# A Minibinder Against a DUF6985 Domain-Containing Protein

The target was a DUF6985 domain-containing protein from Gammaproteobacteria, and the binder was a 79-residue miniprotein.

Target sequence: MKEIVTSFGLIKLEEKNKEWATEPIKIKLLGNLECRFLFDDAYIFDINRTDYHSAISNFYTLNQSVLFSSSKYAFQYYKEITEQLDPNSDWYNENHVDIATEQDVWSHVQFSDVLYVSRNEEDATVYIVLGGSCDWEPEHGIQLVFKEGRFINRLSSIDFILTNEELGTVYESYT

Starting binder sequence: MRRVYYRIRVLAPPIRRNGYLKFPVQFIEFDARTGRRLRIYERLVRYDPDEDDVVDNIDDPEVRRQLLRAIRRYIRRHR

Folding the sequences together gives this model.
């Protein structure tokens, strides 16, 4: 099997890396950015593969208001990182950003055009991972995780962790 | 001159799977002429510590060298 037909288009096997991915899809949440969804290794063997497809379909319906509803979490991330900085350091003088309001936070983020779709083994739920660069934390970026593609479940630095607690470990997050 | 260049960063500790490490890696693509950011994306990149090499097939050899350099740097910093 090398292609899977869905309501949102084709999912294709990239033979070089044995990775399943969609063709480019315009995503309203991201201002119609053309994005591809990259599937986890288990996708093709999952007896409930339609859960992955449903997550993408749900995500496809989201608009930018969902990002704006999460601005406070991104702004808390910004504030926490900035408050730890030494204002007399060279790094601060070269890299510090001033973000005046929560709404301004997204102008300092550039989102990835490749999203990761993964099932969490602990809760059997499919999540969509949206990464990006952010001006206030260039080394670790920003990650938004969407439970079932419906709502933001986790906002953090980029780590590909799907939930705030996995296997007894509590992961840093702002949600 | 290349039309684009990349900034490649390891973003978080790797996940060990089946004898190799999966590194969360960010790729930022820049216009080589203007320096503007064009694209950004993240991948879990497969690295074989026994071979000291990236398992994933990367078409651009310069990108592959940058990626391996970034992974090696991360490993050295976090020993």
């Amino acid at each position: 099997m090398k292609e899977i037909v869905t309501s949102f288009g084709l999912i294709k096997l990239e033979e070089k890396n044995k990775e399943w991915a969609t063709e480019p899809i315009k995503i309203k949440l991201l201002g119609n950015l053309e994005c591809r969804f990259l599937f986890d290794d288990a996708y093709i063997f999952d007896i409930n593969r339609t859960d992955y497809h449903s997550a993408i379909s749900n995500f496809y319906t989201l608009n930018q208001s969902v990002l704006f509803s999460s601005s406070k979490y991104a702004f808390q991330y910004y504030k926490e990182i900035t408050e730890q900085l030494d204002p007399n350091s060279d790094w601060y003088n070269e890299n510090h950003v001033d973000i005046a309001t929560e709404q301004d936070v997204w102008s300092h983020v550039q989102f990835s055009d490749v999203l990761y779709v993964s099932r969490n083994e602990e809760d059997a739920t499919v999540y969509i991972v949206l990464g990006g660069s952010c001006d206030w934390e260039p080394e670790h970026g920003i990650q938004l995780v969407f439970k079932e593609g419906r709502f933001i479940n986790r906002l953090s630095s980029i780590d590909f962790i799907l939930t705030n607690e996995e296997l007894g470990t509590v992961y840093e997050s702002y949600t | 001159m290349r039309r684009v260049y990349y900034r490649i960063r390891v973003l978080a500790p790797p996940i060990r799977r089946n004898g190799y490490l999966k590194f969360p890696v960010q790729f930022i693509e820049f216009d080589a002429r203007t320096g503007r950011r064009l694209r950004i994306y993240e991948r879990l990149v497969r690295y074989d510590p026994d071979e000291d090499d990236v398992v994933d097939n990367i078409d651009d050899p310069e990108v592959r060298r940058q990626l391996l350099r970034a992974i090696r740097r991360y490993i050295r910093r976090h020993r």

The site spanned strands and loops of the target, combining a largely nonpolar surface (Val114, Tyr116, Ile158, Phe160) with several acidic residues (Glu19, Asp41, Asp113). The binder's fourth strand lay against it, with a backbone hydrogen bond joining binder Ile40 to target Asp113.

All structures and outcomes below were computed predictions, assessed at the interface, rather than measurements. Each design made one replacement in the best sequence so far, called the parent sequence.

## 1. Glu42 to Lys

The first design changed binder Glu42 to Lys, which was predicted to hurt binding severely. On the fourth strand, the glutamate had hydrogen-bonded to target Ser112 and rested against Gly131, Ile158 and Phe160. The variant could not be placed reliably on the target, perhaps because a longer, positively charged side chain did not suit this partly nonpolar spot.

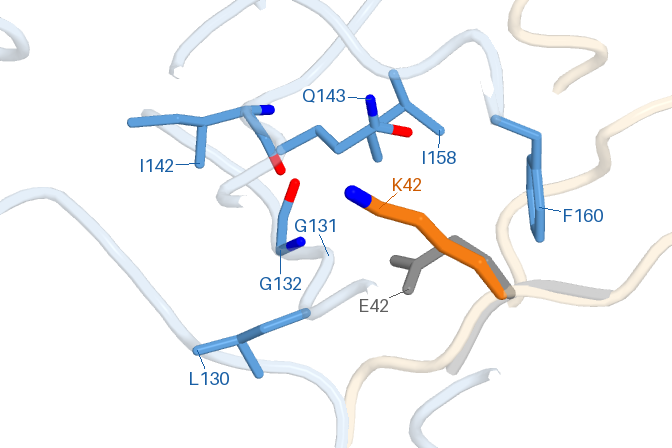
Glu42 to Lys is overlaid on the parent's pose, with the old side chain gray, the new one orange, and target residues including Gly131, Ile158 and Phe160 blue. The close-ups each come from a single predicted structure, whose polar contacts are dashed; the text counts only contacts that most of the models share.

## 2. Arg43 to Leu

Replacing binder Arg43 with Leu rendered the binder far less potent in prediction than the parent sequence. This fourth-strand arginine had formed a salt bridge with target Glu19. Leucine has no charge to offer a carboxylate, which may explain why no dependable complex emerged.

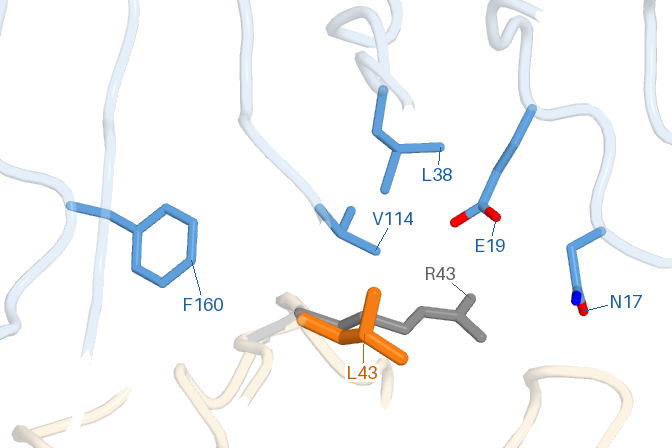
Arg43 to Leu is overlaid on the parent's pose near target Glu19, Leu38 and Val114.

## 3. Leu44 to Phe

With binder Leu44 changed to Phe, the modelled interaction lost much of its strength. The leucine, also on the fourth strand, had nestled against target Tyr116 and Phe160, whereas the variant found no convincing binding position. Phenylalanine is hydrophobic too, so its larger, rigid ring probably fitted poorly against these aromatic neighbours.

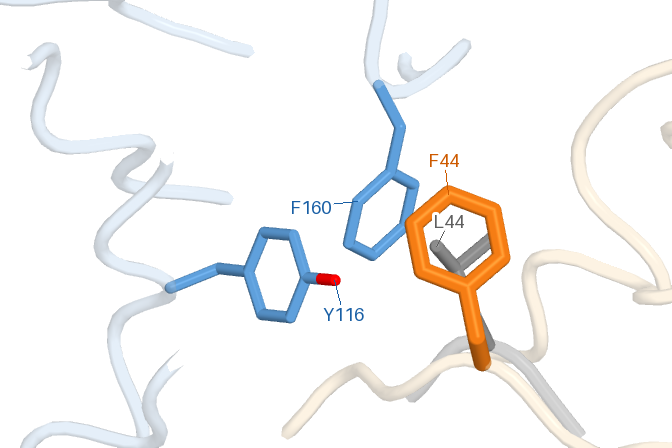
Leu44 to Phe is superimposed on the parent's pose beside target Tyr116 and Phe160.

## 4. Arg43 to Asn

The replacement of binder Arg43 with Asn sharply reduced predicted affinity and left the binding geometry uncertain. Asparagine can form hydrogen bonds but is short and neutral. Polarity alone apparently could not stand in for the salt bridge to target Glu19.

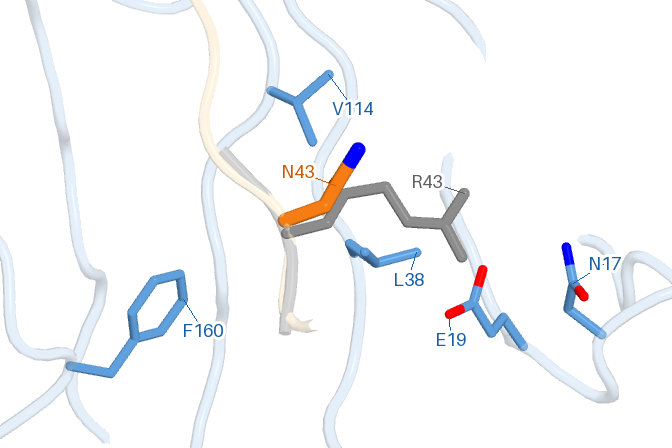
Arg43 to Asn is overlaid on the parent's pose near target Asn17, Glu19 and Leu38.

## 5. Arg43 to Val

Introducing Val in place of binder Arg43 greatly lowered computed binding, and no reliable complex was found. Valine generally suits strands, but it cannot pair with target Glu19. Three different neutral residues had now fared badly here, suggesting that arginine's charge and reach mattered.

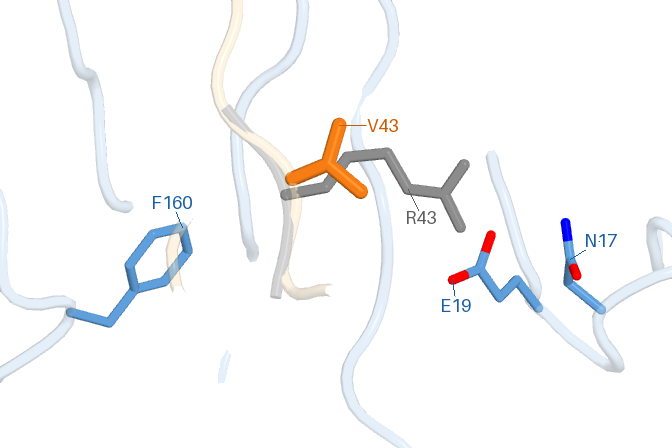
Arg43 to Val is laid onto the parent's pose with target Asn17, Glu19 and Phe160.

## 6. Arg37 to Tyr

Next came binder Arg37 to Tyr, which was predicted to hurt binding badly. From its loop, the arginine had leaned on target Gln110 and hydrogen-bonded to Ser133. The variant had no trustworthy placement, possibly because a stiff ring could not reproduce the contacts of a flexible, charged chain. The starting binder remained the parent sequence.

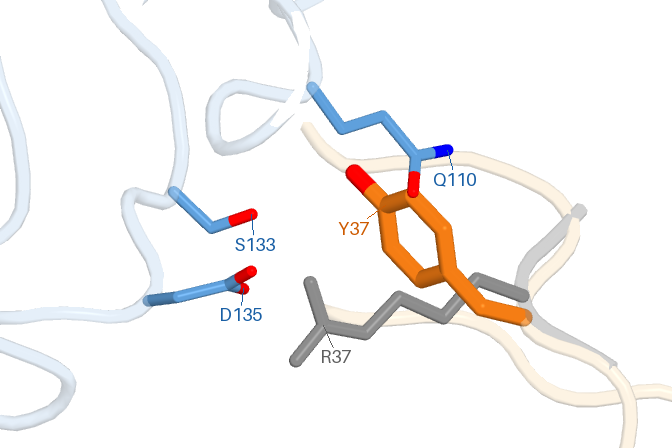
Arg37 to Tyr is overlaid on the parent's pose near target Gln110, Ser133 and Asp135.

## 7. Tyr41 to Phe

Changing binder Tyr41 to Phe rendered the binder more potent in prediction. Both rings lay against target Val114 from the fourth strand, while elsewhere binder Arg9 lost its contact with target Glu139. These contacts did not explain the gain, although a ring without a hydroxyl may have better suited the nonpolar valine. Phe41 was carried forward.

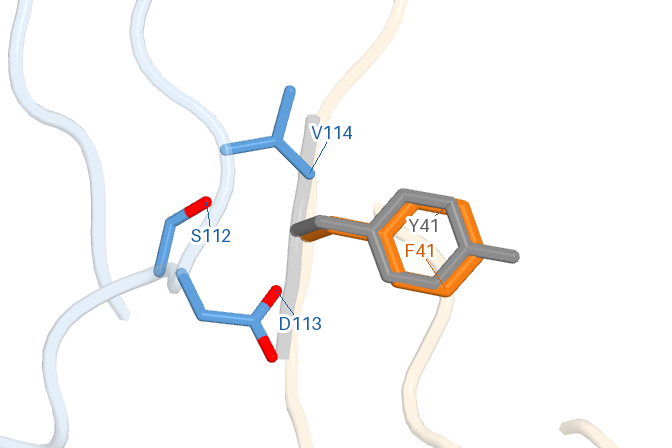
Tyr41 to Phe is shown with target Ser112, Asp113 and Val114.

## 8. Asn57 to Gly

With binder Asn57 changed to Gly, the modelled interaction gained strength over the parent sequence. This loop asparagine had touched target Lys16 and hydrogen-bonded to that residue's backbone, while its own backbone bonded to target Asn17. Glycine instead made a backbone hydrogen bond to target Glu19. Its conformational freedom may have let the loop settle more comfortably, and Gly57 joined the parent sequence.

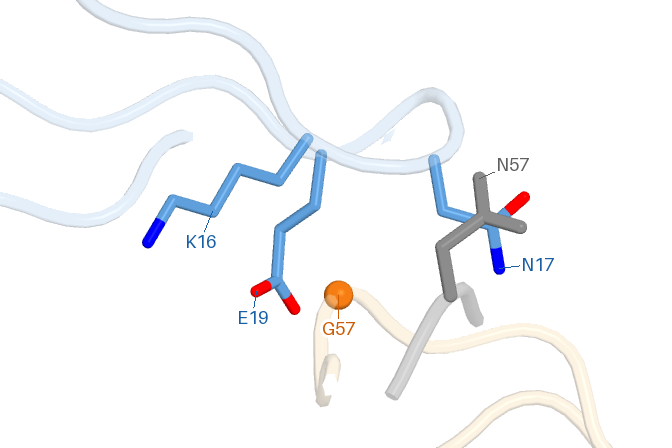
Asn57 to Gly is shown near target Lys16, Asn17 and Glu19, with the old binder laid onto the new pose.

## 9. Leu11 to Val

The replacement of binder Leu11 with Val enhanced predicted affinity. Either loop residue rested on target Ile158, but other contacts shifted. Binder Arg9 regained target Glu139, binder Gln26 gained a hydrogen bond to the backbone of target Gly132, and binder Pro24 lost touch with target Asp159. The shorter side chain may have allowed the surrounding residues to seat better. Val11 was retained.

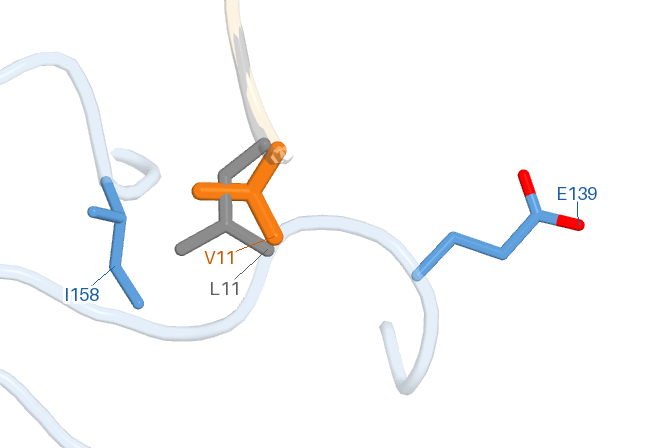
Leu11 to Val is shown beside target Glu139 and Ile158.

## 10. Lys22 to Tyr

Introducing Tyr in place of binder Lys22 lowered computed binding steeply. The lysine, on the third strand, had formed a salt bridge with target Asp41. The variant could not be positioned with confidence, plausibly because neutral tyrosine left that aspartate without its charged partner.

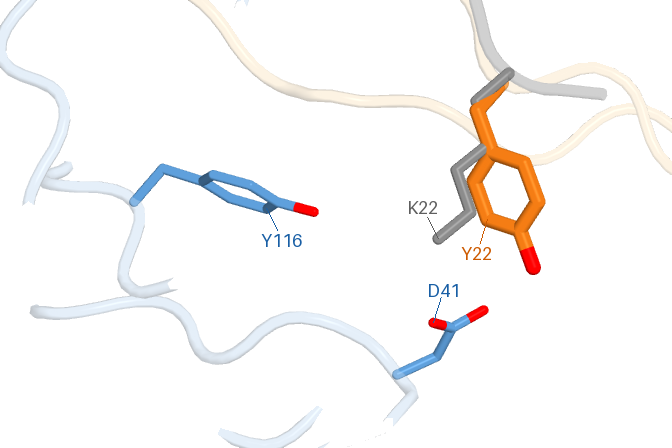
Lys22 to Tyr is overlaid on the parent's pose near target Asp41 and Tyr116.

## 11. Phe41 to Leu

This design changed binder Phe41 to Leu, which was predicted to hurt binding greatly. The ring had covered target Val114, and without it no dependable complex was obtained. Since both tyrosine and phenylalanine had supported that contact, the position seemed to need a broad aromatic face as well as hydrophobicity.

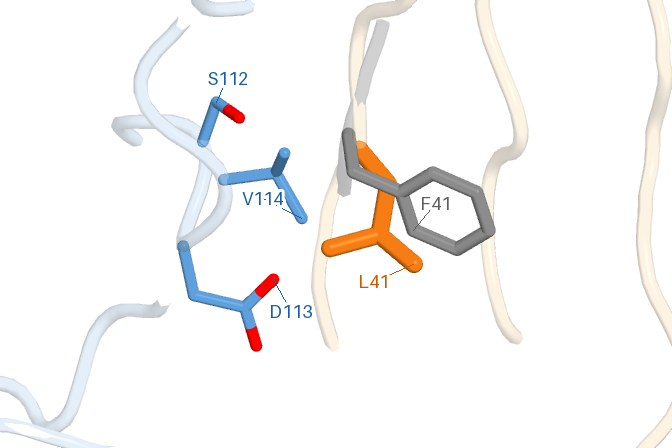
Phe41 to Leu is superimposed on the parent's pose with target Ser112, Asp113 and Val114.

## 12. Glu42 to Val

Changing binder Glu42 to Val left the binder about as potent in prediction as the parent sequence. Valine gave up target Gly131 but kept Ile158 and Phe160, and it now touched Ser112 and bonded to it through the binder's backbone. Elsewhere, binder Arg37 settled against target Gln110, and new hydrogen bonds linked binder Leu44 to target Tyr116 and binder Arg46 to target Asn17.

In exchange, binder Ala12 lost target Asp159, and binder Arg17 lost its hydrogen bond to target Phe160 and its salt bridge to Glu166. Gains and losses appeared to cancel, suggesting that a negative charge was dispensable at position 42. The parent sequence kept Glu42.

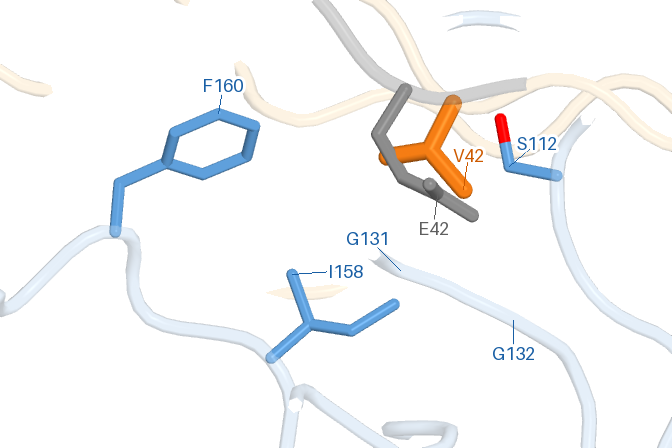
Glu42 to Val is shown among target Ser112, Gly131, Ile158 and Phe160.

## 13. Tyr20 to Ile

With binder Tyr20 changed to Ile, the modelled interaction lost much of its strength, and the binder's placement became unreliable. This third-strand tyrosine had only grazed target Asp41, so direct contacts did not explain the loss. Its ring may have helped to shape the binder locally.

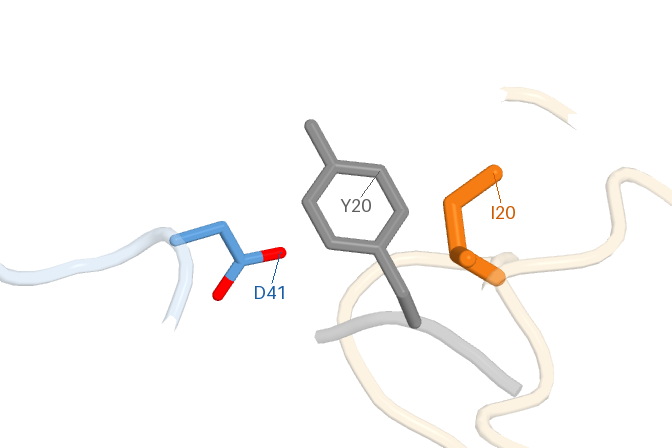
Tyr20 to Ile is overlaid on the parent's pose near target Asp41.

## 14. Tyr20 to His

The replacement of binder Tyr20 with His was roughly neutral for predicted affinity. Histidine likewise only brushed target Asp41, and binder Ile40 lost a contact with target Ser133. The contrast with isoleucine suggested that a flat ring suited this position better than a branched chain. The parent sequence kept Tyr20.

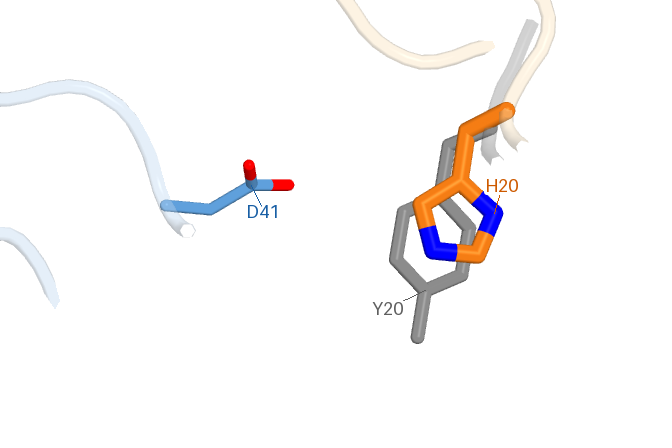
Tyr20 to His is shown beside target Asp41.

## 15. Ala70 to Val

Introducing Val in place of binder Ala70 greatly lowered computed binding, and no credible complex emerged. The alanine lay in the binder's helix and made no consistent contact with the target, so the interface offered no explanation. Valine is bulkier and less favorable in helices, and it may have disturbed the binder's own fold.

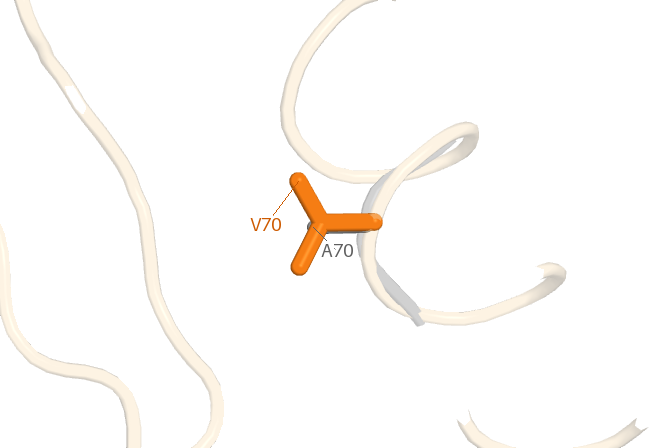
Ala70 to Val is overlaid on the parent's pose, with no target residue near enough to be drawn.

## The resulting binder

The best overall was design 9, which combined Tyr41 to Phe, Asn57 to Gly and Leu11 to Val. It was predicted to bind far better than the starting binder, and its interface was modelled with confidence.

Final binder sequence: MRRVYYRIRVVAPPIRRNGYLKFPVQFIEFDARTGRRLRIFERLVRYDPDEDDVVDGIDDPEVRRQLLRAIRRYIRRHR

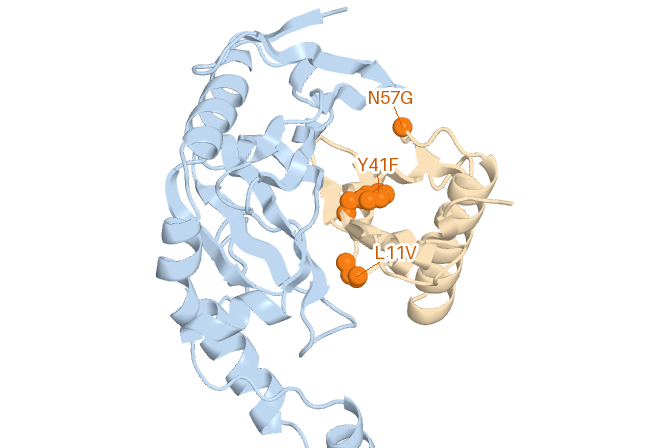
The final complex is shown with the target pale blue, the binder pale orange, and the replacements at Val11, Phe41 and Gly57 as orange spheres.

## What the predictions favored

The predictions favored an interface built on the binder's fourth strand, with Ile40 paired to the backbone of target Asp113. Binder position 41 called for an aromatic ring, preferably phenylalanine, over target Val114, and position 44 suited leucine against target Tyr116 and Phe160. Position 42 accepted either glutamate or valine.

Around this core, they favored positive side chains: binder Arg43 for target Glu19, binder Lys22 for target Asp41, and binder Arg37 for target Gln110 and Ser133. Salt bridges from binder Arg17, Arg39 and Asp59 to target Glu166, Asp113 and Lys16, respectively, were present, but those binder positions were never varied. In the binder's loops, the smaller Val11 and Gly57 were preferred.

The predictions argued against removing the charge at binder positions 22, 37 or 43, and against leucine at 41, lysine at 42 or phenylalanine at 44. They also favored keeping a ring at position 20 and alanine at 70, even though these residues had little or no steady contact with the target.